# Editing a nanobody against urease subunit gamma

The nanobody covered a surface of urease subunit gamma where helices meet beta strands. The helices offered a hydrophobic patch and a glutamate, while the strands offered exposed backbone and polar side chains.

Target sequence: MHLMPREQEKLMIVVAADLARRRQARGLKLNFPESVAIISYELIEGARDGRTVADLMSYGTTLLTRDDVMEGVPEMIHDVQIEATFPDGTKLVTVHDPIR

Starting nanobody: EVQLVESGGGLVQPGGSLRLSCAASGRTFSIYSMAWYRQAPGKGRELVAGITTGGRTNYADSVKGRFTISRDNAKNTLYLQMNSLRPEDTAVYYCAAKQWVRFGAASVLGPGGTYWGQGTLVTVSS

Predicted complex (target, then binder):
Amino acid sequence: MHLMPREQEKLMIVVAADLARRRQARGLKLNFPESVAIISYELIEGARDGRTVADLMSYGTTLLTRDDVMEGVPEMIHDVQIEATFPDGTKLVTVHDPIR
Amino acid sequence: EVQLVESGGGLVQPGGSLRLSCAASGRTFSIYSMAWYRQAPGKGRELVAGITTGGRTNYADSVKGRFTISRDNAKNTLYLQMNSLRPEDTAVYYCAAKQWVRFGAASVLGPGGTYWGQGTLVTVSS
């Protein structure tokens, strides 16, 4: 099986998000890459599920709270951005201050 | 590290035009998303226009149809063409470069990921 580079990147996000969720379930506070992985995963899957850009921008701020992550992580992430294909074209989804 | 220097500001009458330039020092200009911000006296800094590395543009509602952002990667220069200027456009205009960092299929903008110029004053007055 040969995957395009973008498909490979999406699979890596899935694996990274799964690991992050397992750590969260064990009671660990998430670090910076784990937090980005979860947010990115949920945005990518939401776009695949047919949610709108506007909905995803709001949804992306509900995924992690300051209590879910290590100290300092919320301030390390001003914006998270993913590119997704929607019925009316390929668009950027940018979530500002996703960890509140 | 990138250094940004704005120019082209000045005094102009309502309805007039100005073209702002932002010269970037460095070979990596093409990797930055670029934007113009402005700050009127007593107000916060607000986004005026942005342009991605791929050339997609976005504008504040207050300037749509009057301002045009563009970039010339060969000259490491960002431009803002301002037409039909109004007194409420009076502000210090700042050039900004945004350094997105890739994390798989995502990009992240962190603290210190935005570089600012020193600003150029635009005054629109009779």

All structures and binding effects here were computed, not measured. Numbering is sequential along each chain and follows no antibody scheme.

The starting interface ran through CDR3. Binder F103 and V108 rested on target F32 and V36, binder R102 formed a salt bridge with target E9, and binder S107 and L109 made backbone hydrogen bonds to a target strand. Each candidate was built from the current lead and compared with it.

## Candidate 1: R56I + W100Y

Binder R56, in CDR2, grazed target T90, while W100, in CDR3, lay against target D79 and Q81. Predicted affinity rose, and this became the current lead.

Y100 kept that packing and added a hydrogen bond to target D79, while binder I56 and T52 settled against target L92. Either the hydroxyl or better cover for the leucine could explain the gain.

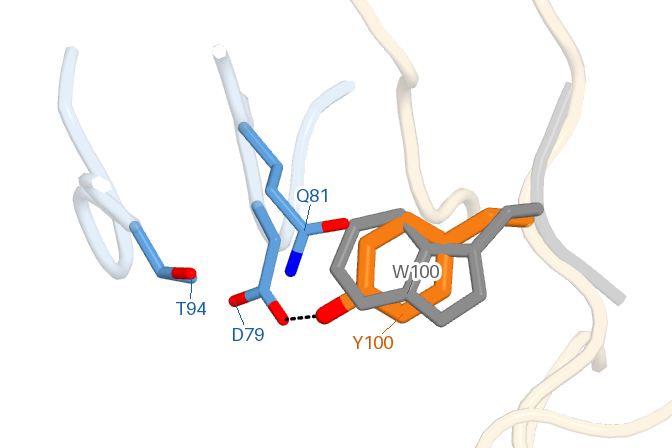
W100Y beside target D79, Q81 and T94, with the old side chain gray, the new one orange and target residues blue. These views use one predicted model apiece and draw its polar contacts as dashes; the description keeps to bonds found in a majority of the models.

## Candidate 2: I56N

Binder I56 leaned on target L92. Predicted binding was essentially unchanged, and isoleucine stayed. Asparagine only brushed the leucine, suggesting that this contact was worth little in this design.

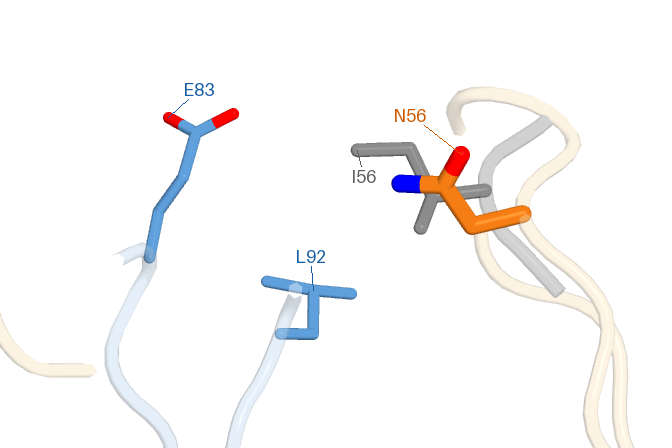
I56N near target E83 and L92.

## Candidate 3: I56V + Y100G + V108I

Binder I56 touched target L92, Y100 engaged target D79 and Q81, and V108 sat against target F32, V36 and I77. The predicted loss was large, and no reliable pose emerged. Stripping away the tyrosine or crowding the hydrophobic patch may have been responsible, but the edits were not separated.

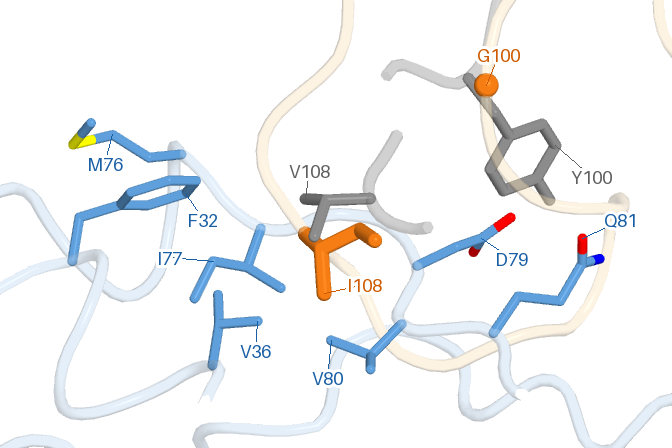
V108I and Y100G laid onto the earlier pose, near target F32, V36, I77, D79 and Q81.

## Candidate 4: Y100H

Binder Y100 hydrogen-bonded to target D79 and lay across both it and Q81. Histidine came out behind in the prediction. It kept the hydrogen bond and the Q81 contact but lost the packing against D79, so tyrosine's larger ring probably mattered.

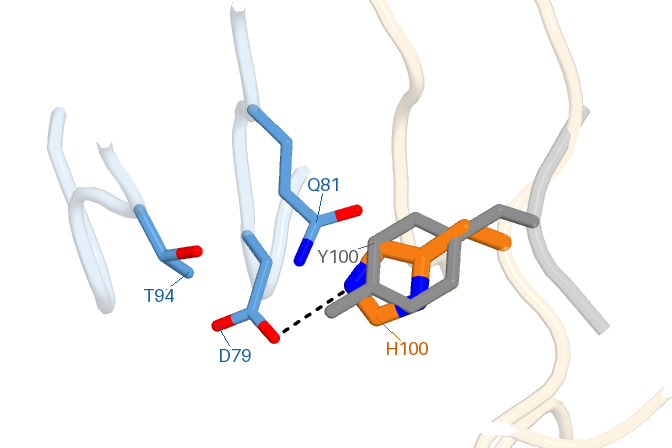
Y100H with target D79, Q81 and T94.

## Candidate 5: A105F + P111S

In CDR3, A105 touched target E9, and P111 met target M76 and H78. Predicted binding was weaker.

F105 reached target E9, K10 and I44, and S111 hydrogen-bonded to target H78 and the E75 backbone. These added contacts do not explain the loss, though crowding or a looser loop without proline might.

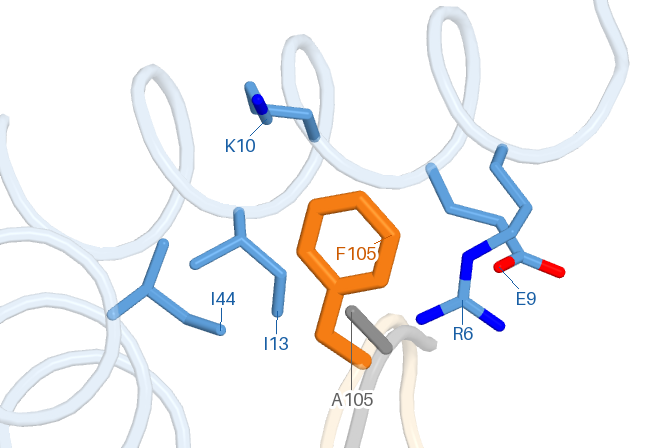
A105F among target R6, E9, K10, I13 and I44.

## Candidate 6: T52N + G54R + G104Y

In CDR2, T52 touched target L92 and G54 had no lasting partner. In CDR3, G104 skimmed target E9. The result was a predicted gain, and all three edits were carried forward.

Target E83 acquired a hydrogen bond from binder N52 and a salt bridge from R54, while binder Y104 covered target E9, M12 and I13. Together these presumably outweighed two new like-charge pairings: binder R54 near target R6, and framework K64 near target K91.

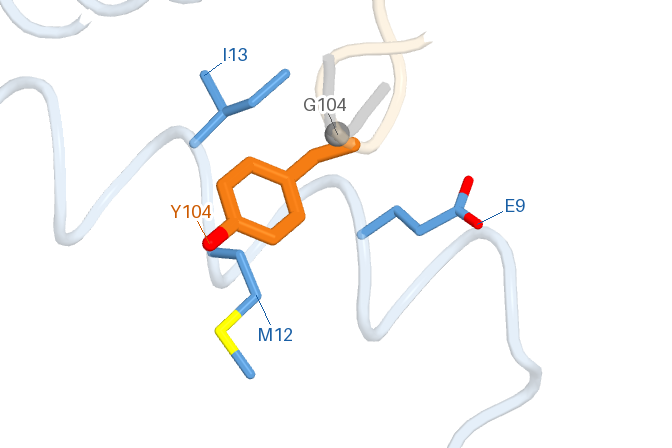
G104Y beside target E9, M12 and I13.

## Candidate 7: T57I + A106Y + P111F

Binder T57 lightly touched target K91 and L92, A106 grazed target I13, S40, Q81 and I82, and P111 rested on target M76 and H78. Predicted affinity fell sharply, and the binder could not be placed with confidence. Every edit added bulk, and tyrosine may have been too large for the space around the alanine.

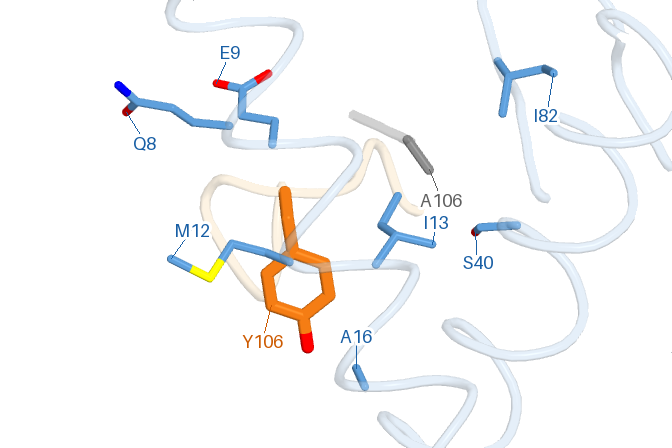
A106Y laid onto the earlier pose, among target residues including M12, I13, S40 and I82.

## Candidate 8: G110L

G110, in CDR3, made glancing contact with target M76 and H78. The prediction hardly moved, so glycine remained. L110 reached target F32, and binder L109 packed against target H78, but neither contact brought an evident benefit.

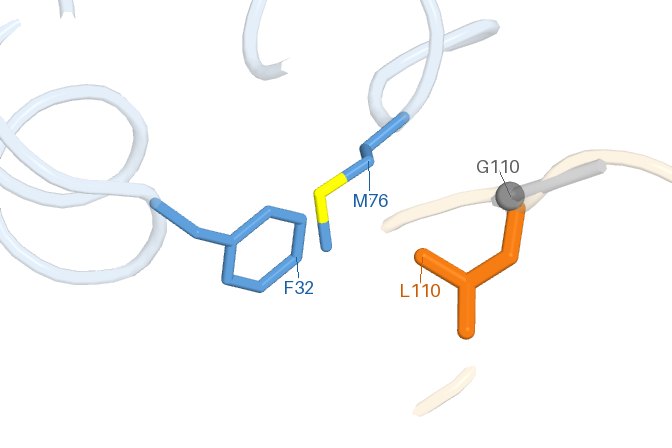
G110L near target F32 and M76.

## Candidate 9: R54G + I56R + T114V

Binder R54 paired with target E83, I56 now nestled against target E83, T90, K91 and L92, and T114 in CDR3 had no steady partner. This combination gave a predicted loss.

R56 took over the salt bridge, but the isoleucine's packing disappeared, as did binder N52's hydrogen bond. V114 still had no partner. Relocating the charge apparently could not replace the original CDR2 arrangement.

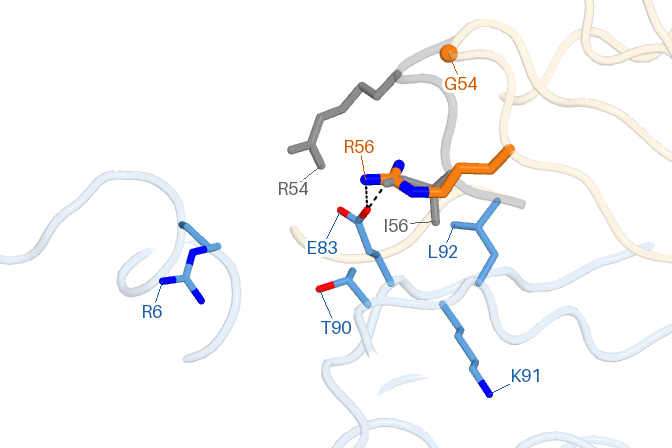
I56R and R54G with target R6, E83, T90, K91 and L92.

## Candidate 10: I56N + A105G

Binder I56 covered target E83 and T90 through L92, while A105 touched target E9 and K10. Predicted binding was much weaker, with no dependable pose.

I56N had been neutral in candidate 2, but the isoleucine had since gained neighbours and may have become more important. Glycine could also have loosened CDR3.

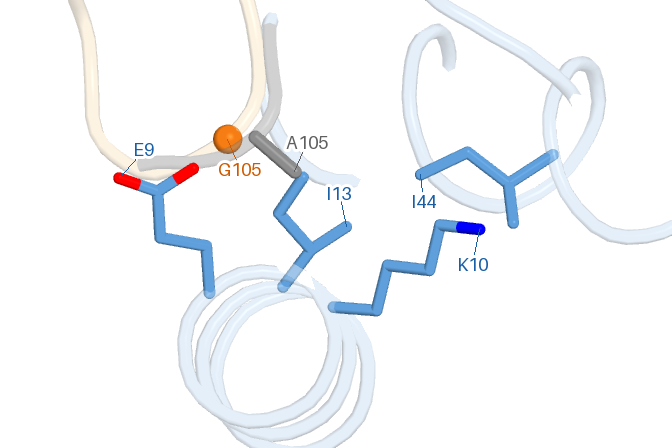
A105G near target E9, K10, I13 and I44.

## Candidate 11: K98G + R102Y

Both CDR3 residues formed salt bridges, K98 with target D79 and R102 with target E9. The candidate came out far behind in the prediction.

G98 made no lasting contact. Y102 lay against target I13, A16, V36 and A37 and hydrogen-bonded to the target's P33 backbone. That packing seemingly could not compensate for two lost charge pairs.

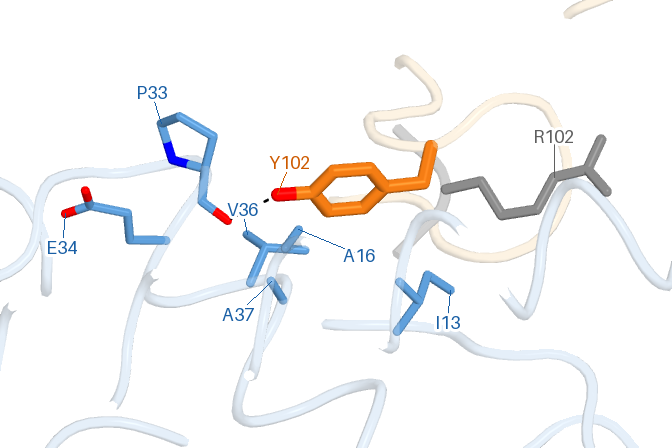
R102Y near target I13, A16, P33, V36 and A37, with the old binder laid onto the new pose.

## Candidate 12: N52T + Y104G

Binder N52 hydrogen-bonded to target E83, and Y104 covered target E9, M12 and I13. Restoring the starting residues lowered predicted affinity.

T52 retained only target L92, G104 just skimmed target E9, and binder I56 slipped off target T90 and K91. Since binder R54 was still present, at least one of its companion edits from candidate 6 probably contributed.

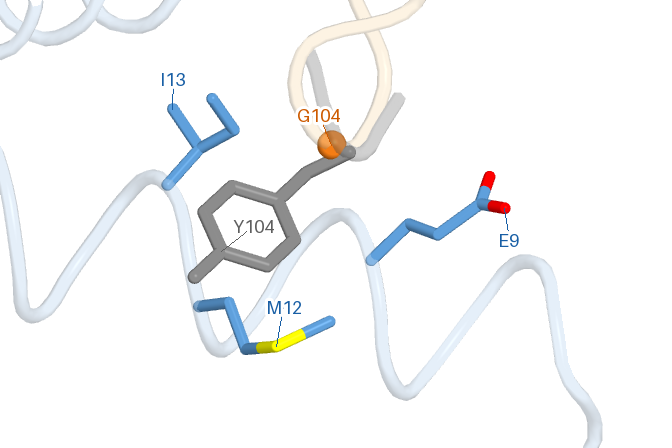
Y104G beside target E9, M12 and I13.

## Candidate 13: N58Y + Y100W + A105G

N58, in CDR2, touched target L92. Binder Y100 engaged target D79 and Q81, and A105 met target E9 and K10. Predicted binding weakened.

Y58 and G105 made only faint contacts, W100 lacked the hydrogen bond to target D79, and binder N52 lost its bond to target E83. Several small costs may have accumulated.

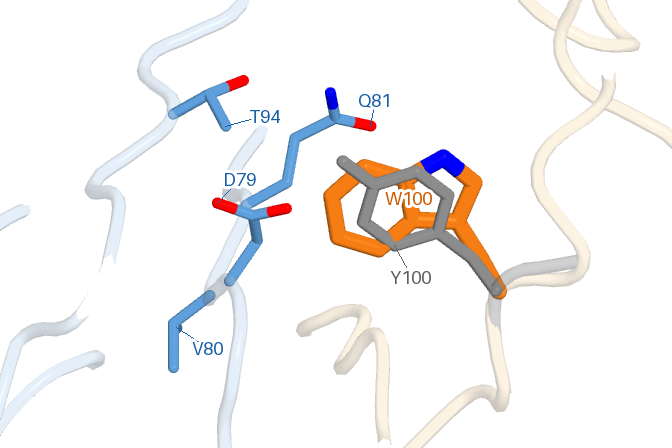
Y100W with target D79, V80, Q81 and T94.

## Candidate 14: N58Y

Binder N58 lay against target L92. Tyrosine came out level in the prediction and was not kept. It found no stable contact, and its neutrality suggests that candidate 13 suffered mainly from the other two edits.

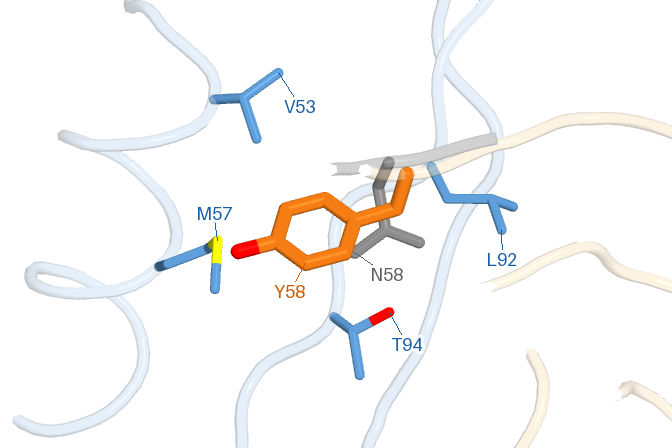
N58Y near target V53, M57, L92 and T94.

## Candidate 15: N58I + S107Y

Binder N58 touched target L92, while S107 paired backbone to backbone with target Q81. Predicted affinity held steady, leaving the current lead in place.

I58 only brushed the leucine. Y107 preserved the backbone bond, packed against target Q81 and hydrogen-bonded to target R6. The effects were either small or offsetting.

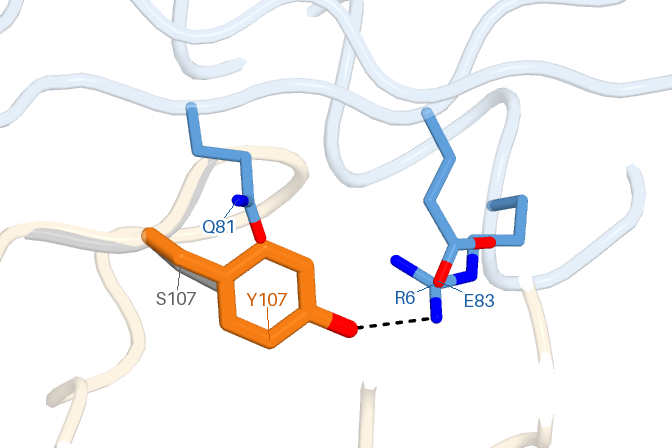
S107Y beside target R6, Q81 and E83.

## Candidate 16: F103D + L109D

Binder F103 sat on target P33, V36 and A37. L109 made backbone bonds to target H78 and D79 and packed against the latter. A large predicted loss followed, with no trustworthy pose. One carboxylate would have faced a hydrophobic patch and the other an aspartate, both plausibly costly.

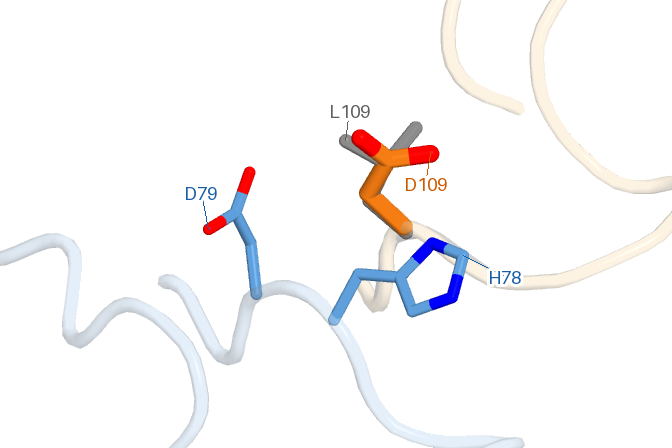
L109D with target H78 and D79.

## Candidate 17: N58F

Binder N58 packed only against target L92. Predicted binding was stronger with phenylalanine, and this became the current lead.

F58 spanned target V53, M57 and L92, and binder T57 gained a backbone hydrogen bond with that leucine. The patch seemed to favor a nonpolar ring: isoleucine may have lacked the reach, and tyrosine's hydroxyl may have been hard to bury.

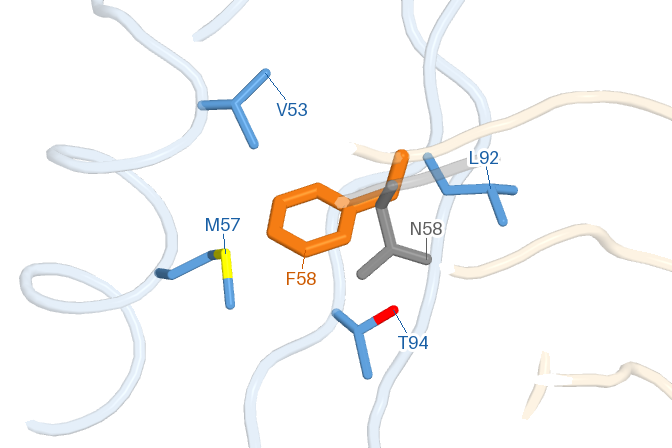
N58F among target V53, M57, L92 and T94.

## Candidate 18: N52T + I56G

Binder N52 and I56 both contacted target E83 and L92, with the isoleucine also covering target T90 and K91. Predicted affinity fell steeply.

T52 scarcely reached the leucine, and G56 had no steady contact. Binder T57 lost its backbone bond, while R54 and F58 each lost some packing, suggesting that these CDR2 residues held one another in position.

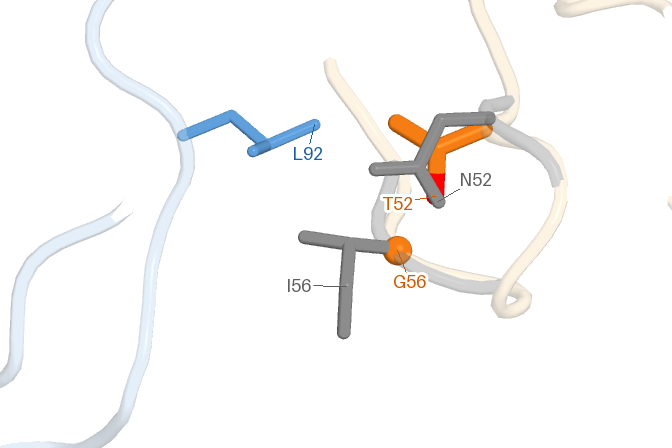
I56G and N52T near target L92, with the old binder laid onto the new pose.

## Candidate 19: S107Y

Binder S107 held target Q81 through the backbone. There was no appreciable predicted change, so serine stayed. Tyrosine kept the bond and added packing on the same glutamine. As in candidate 15, the backbone seemed to matter more than the side chain.

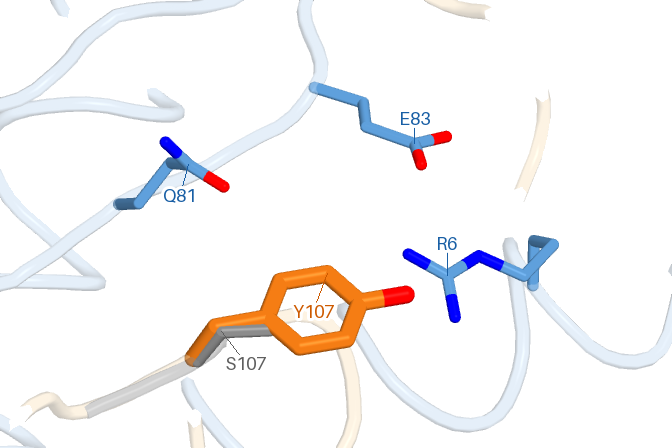
S107Y near target R6, Q81 and E83.

## The final design and what the predictions favor

Candidate 17 was the best overall, carrying T52N + G54R + R56I + N58F + W100Y + G104Y. It had a confidently modelled interface and far stronger predicted binding than the start.

Final nanobody: EVQLVESGGGLVQPGGSLRLSCAASGRTFSIYSMAWYRQAPGKGRELVAGINTRGITFYADSVKGRFTISRDNAKNTLYLQMNSLRPEDTAVYYCAAKQYVRFYAASVLGPGGTYWGQGTLVTVSS

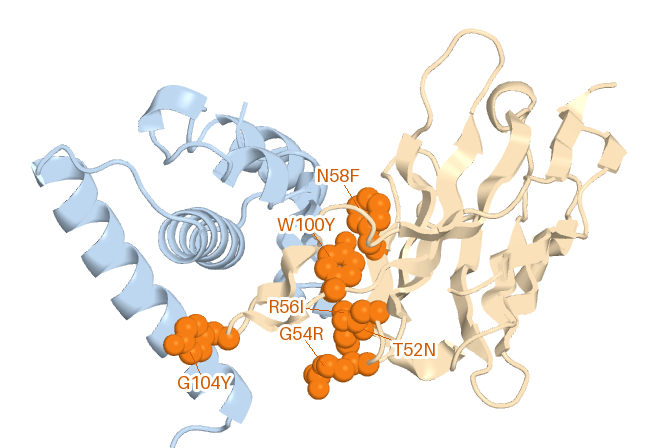
The final complex, with the target pale blue, the binder pale orange and side chains that differ from the start as orange spheres.

In CDR3, the predictions favored positive charges at binder 98 and 102 facing target D79 and E9, tyrosine at 100 for packing and hydrogen bonding, and binder F103, Y104 and V108 over the helices. Binder 107 and 109 supplied backbone bonds to the strand.

In CDR2, they favored a hydrogen-bond donor at 52 and a positive charge at 54 beside target E83, with isoleucine at 56 and phenylalanine at 58 around target L92. Single edits supported binder Y100 and F58, whereas the other preferences were inferred from combinations.

The predictions disfavored combinations that removed salt bridges, replaced contacting side chains with glycine, put acids at binder 103 and 109, or enlarged binder A105 or A106 while replacing P111. Extra contacts at binder 107 and 110 brought no predicted gain, so small residues sufficed there.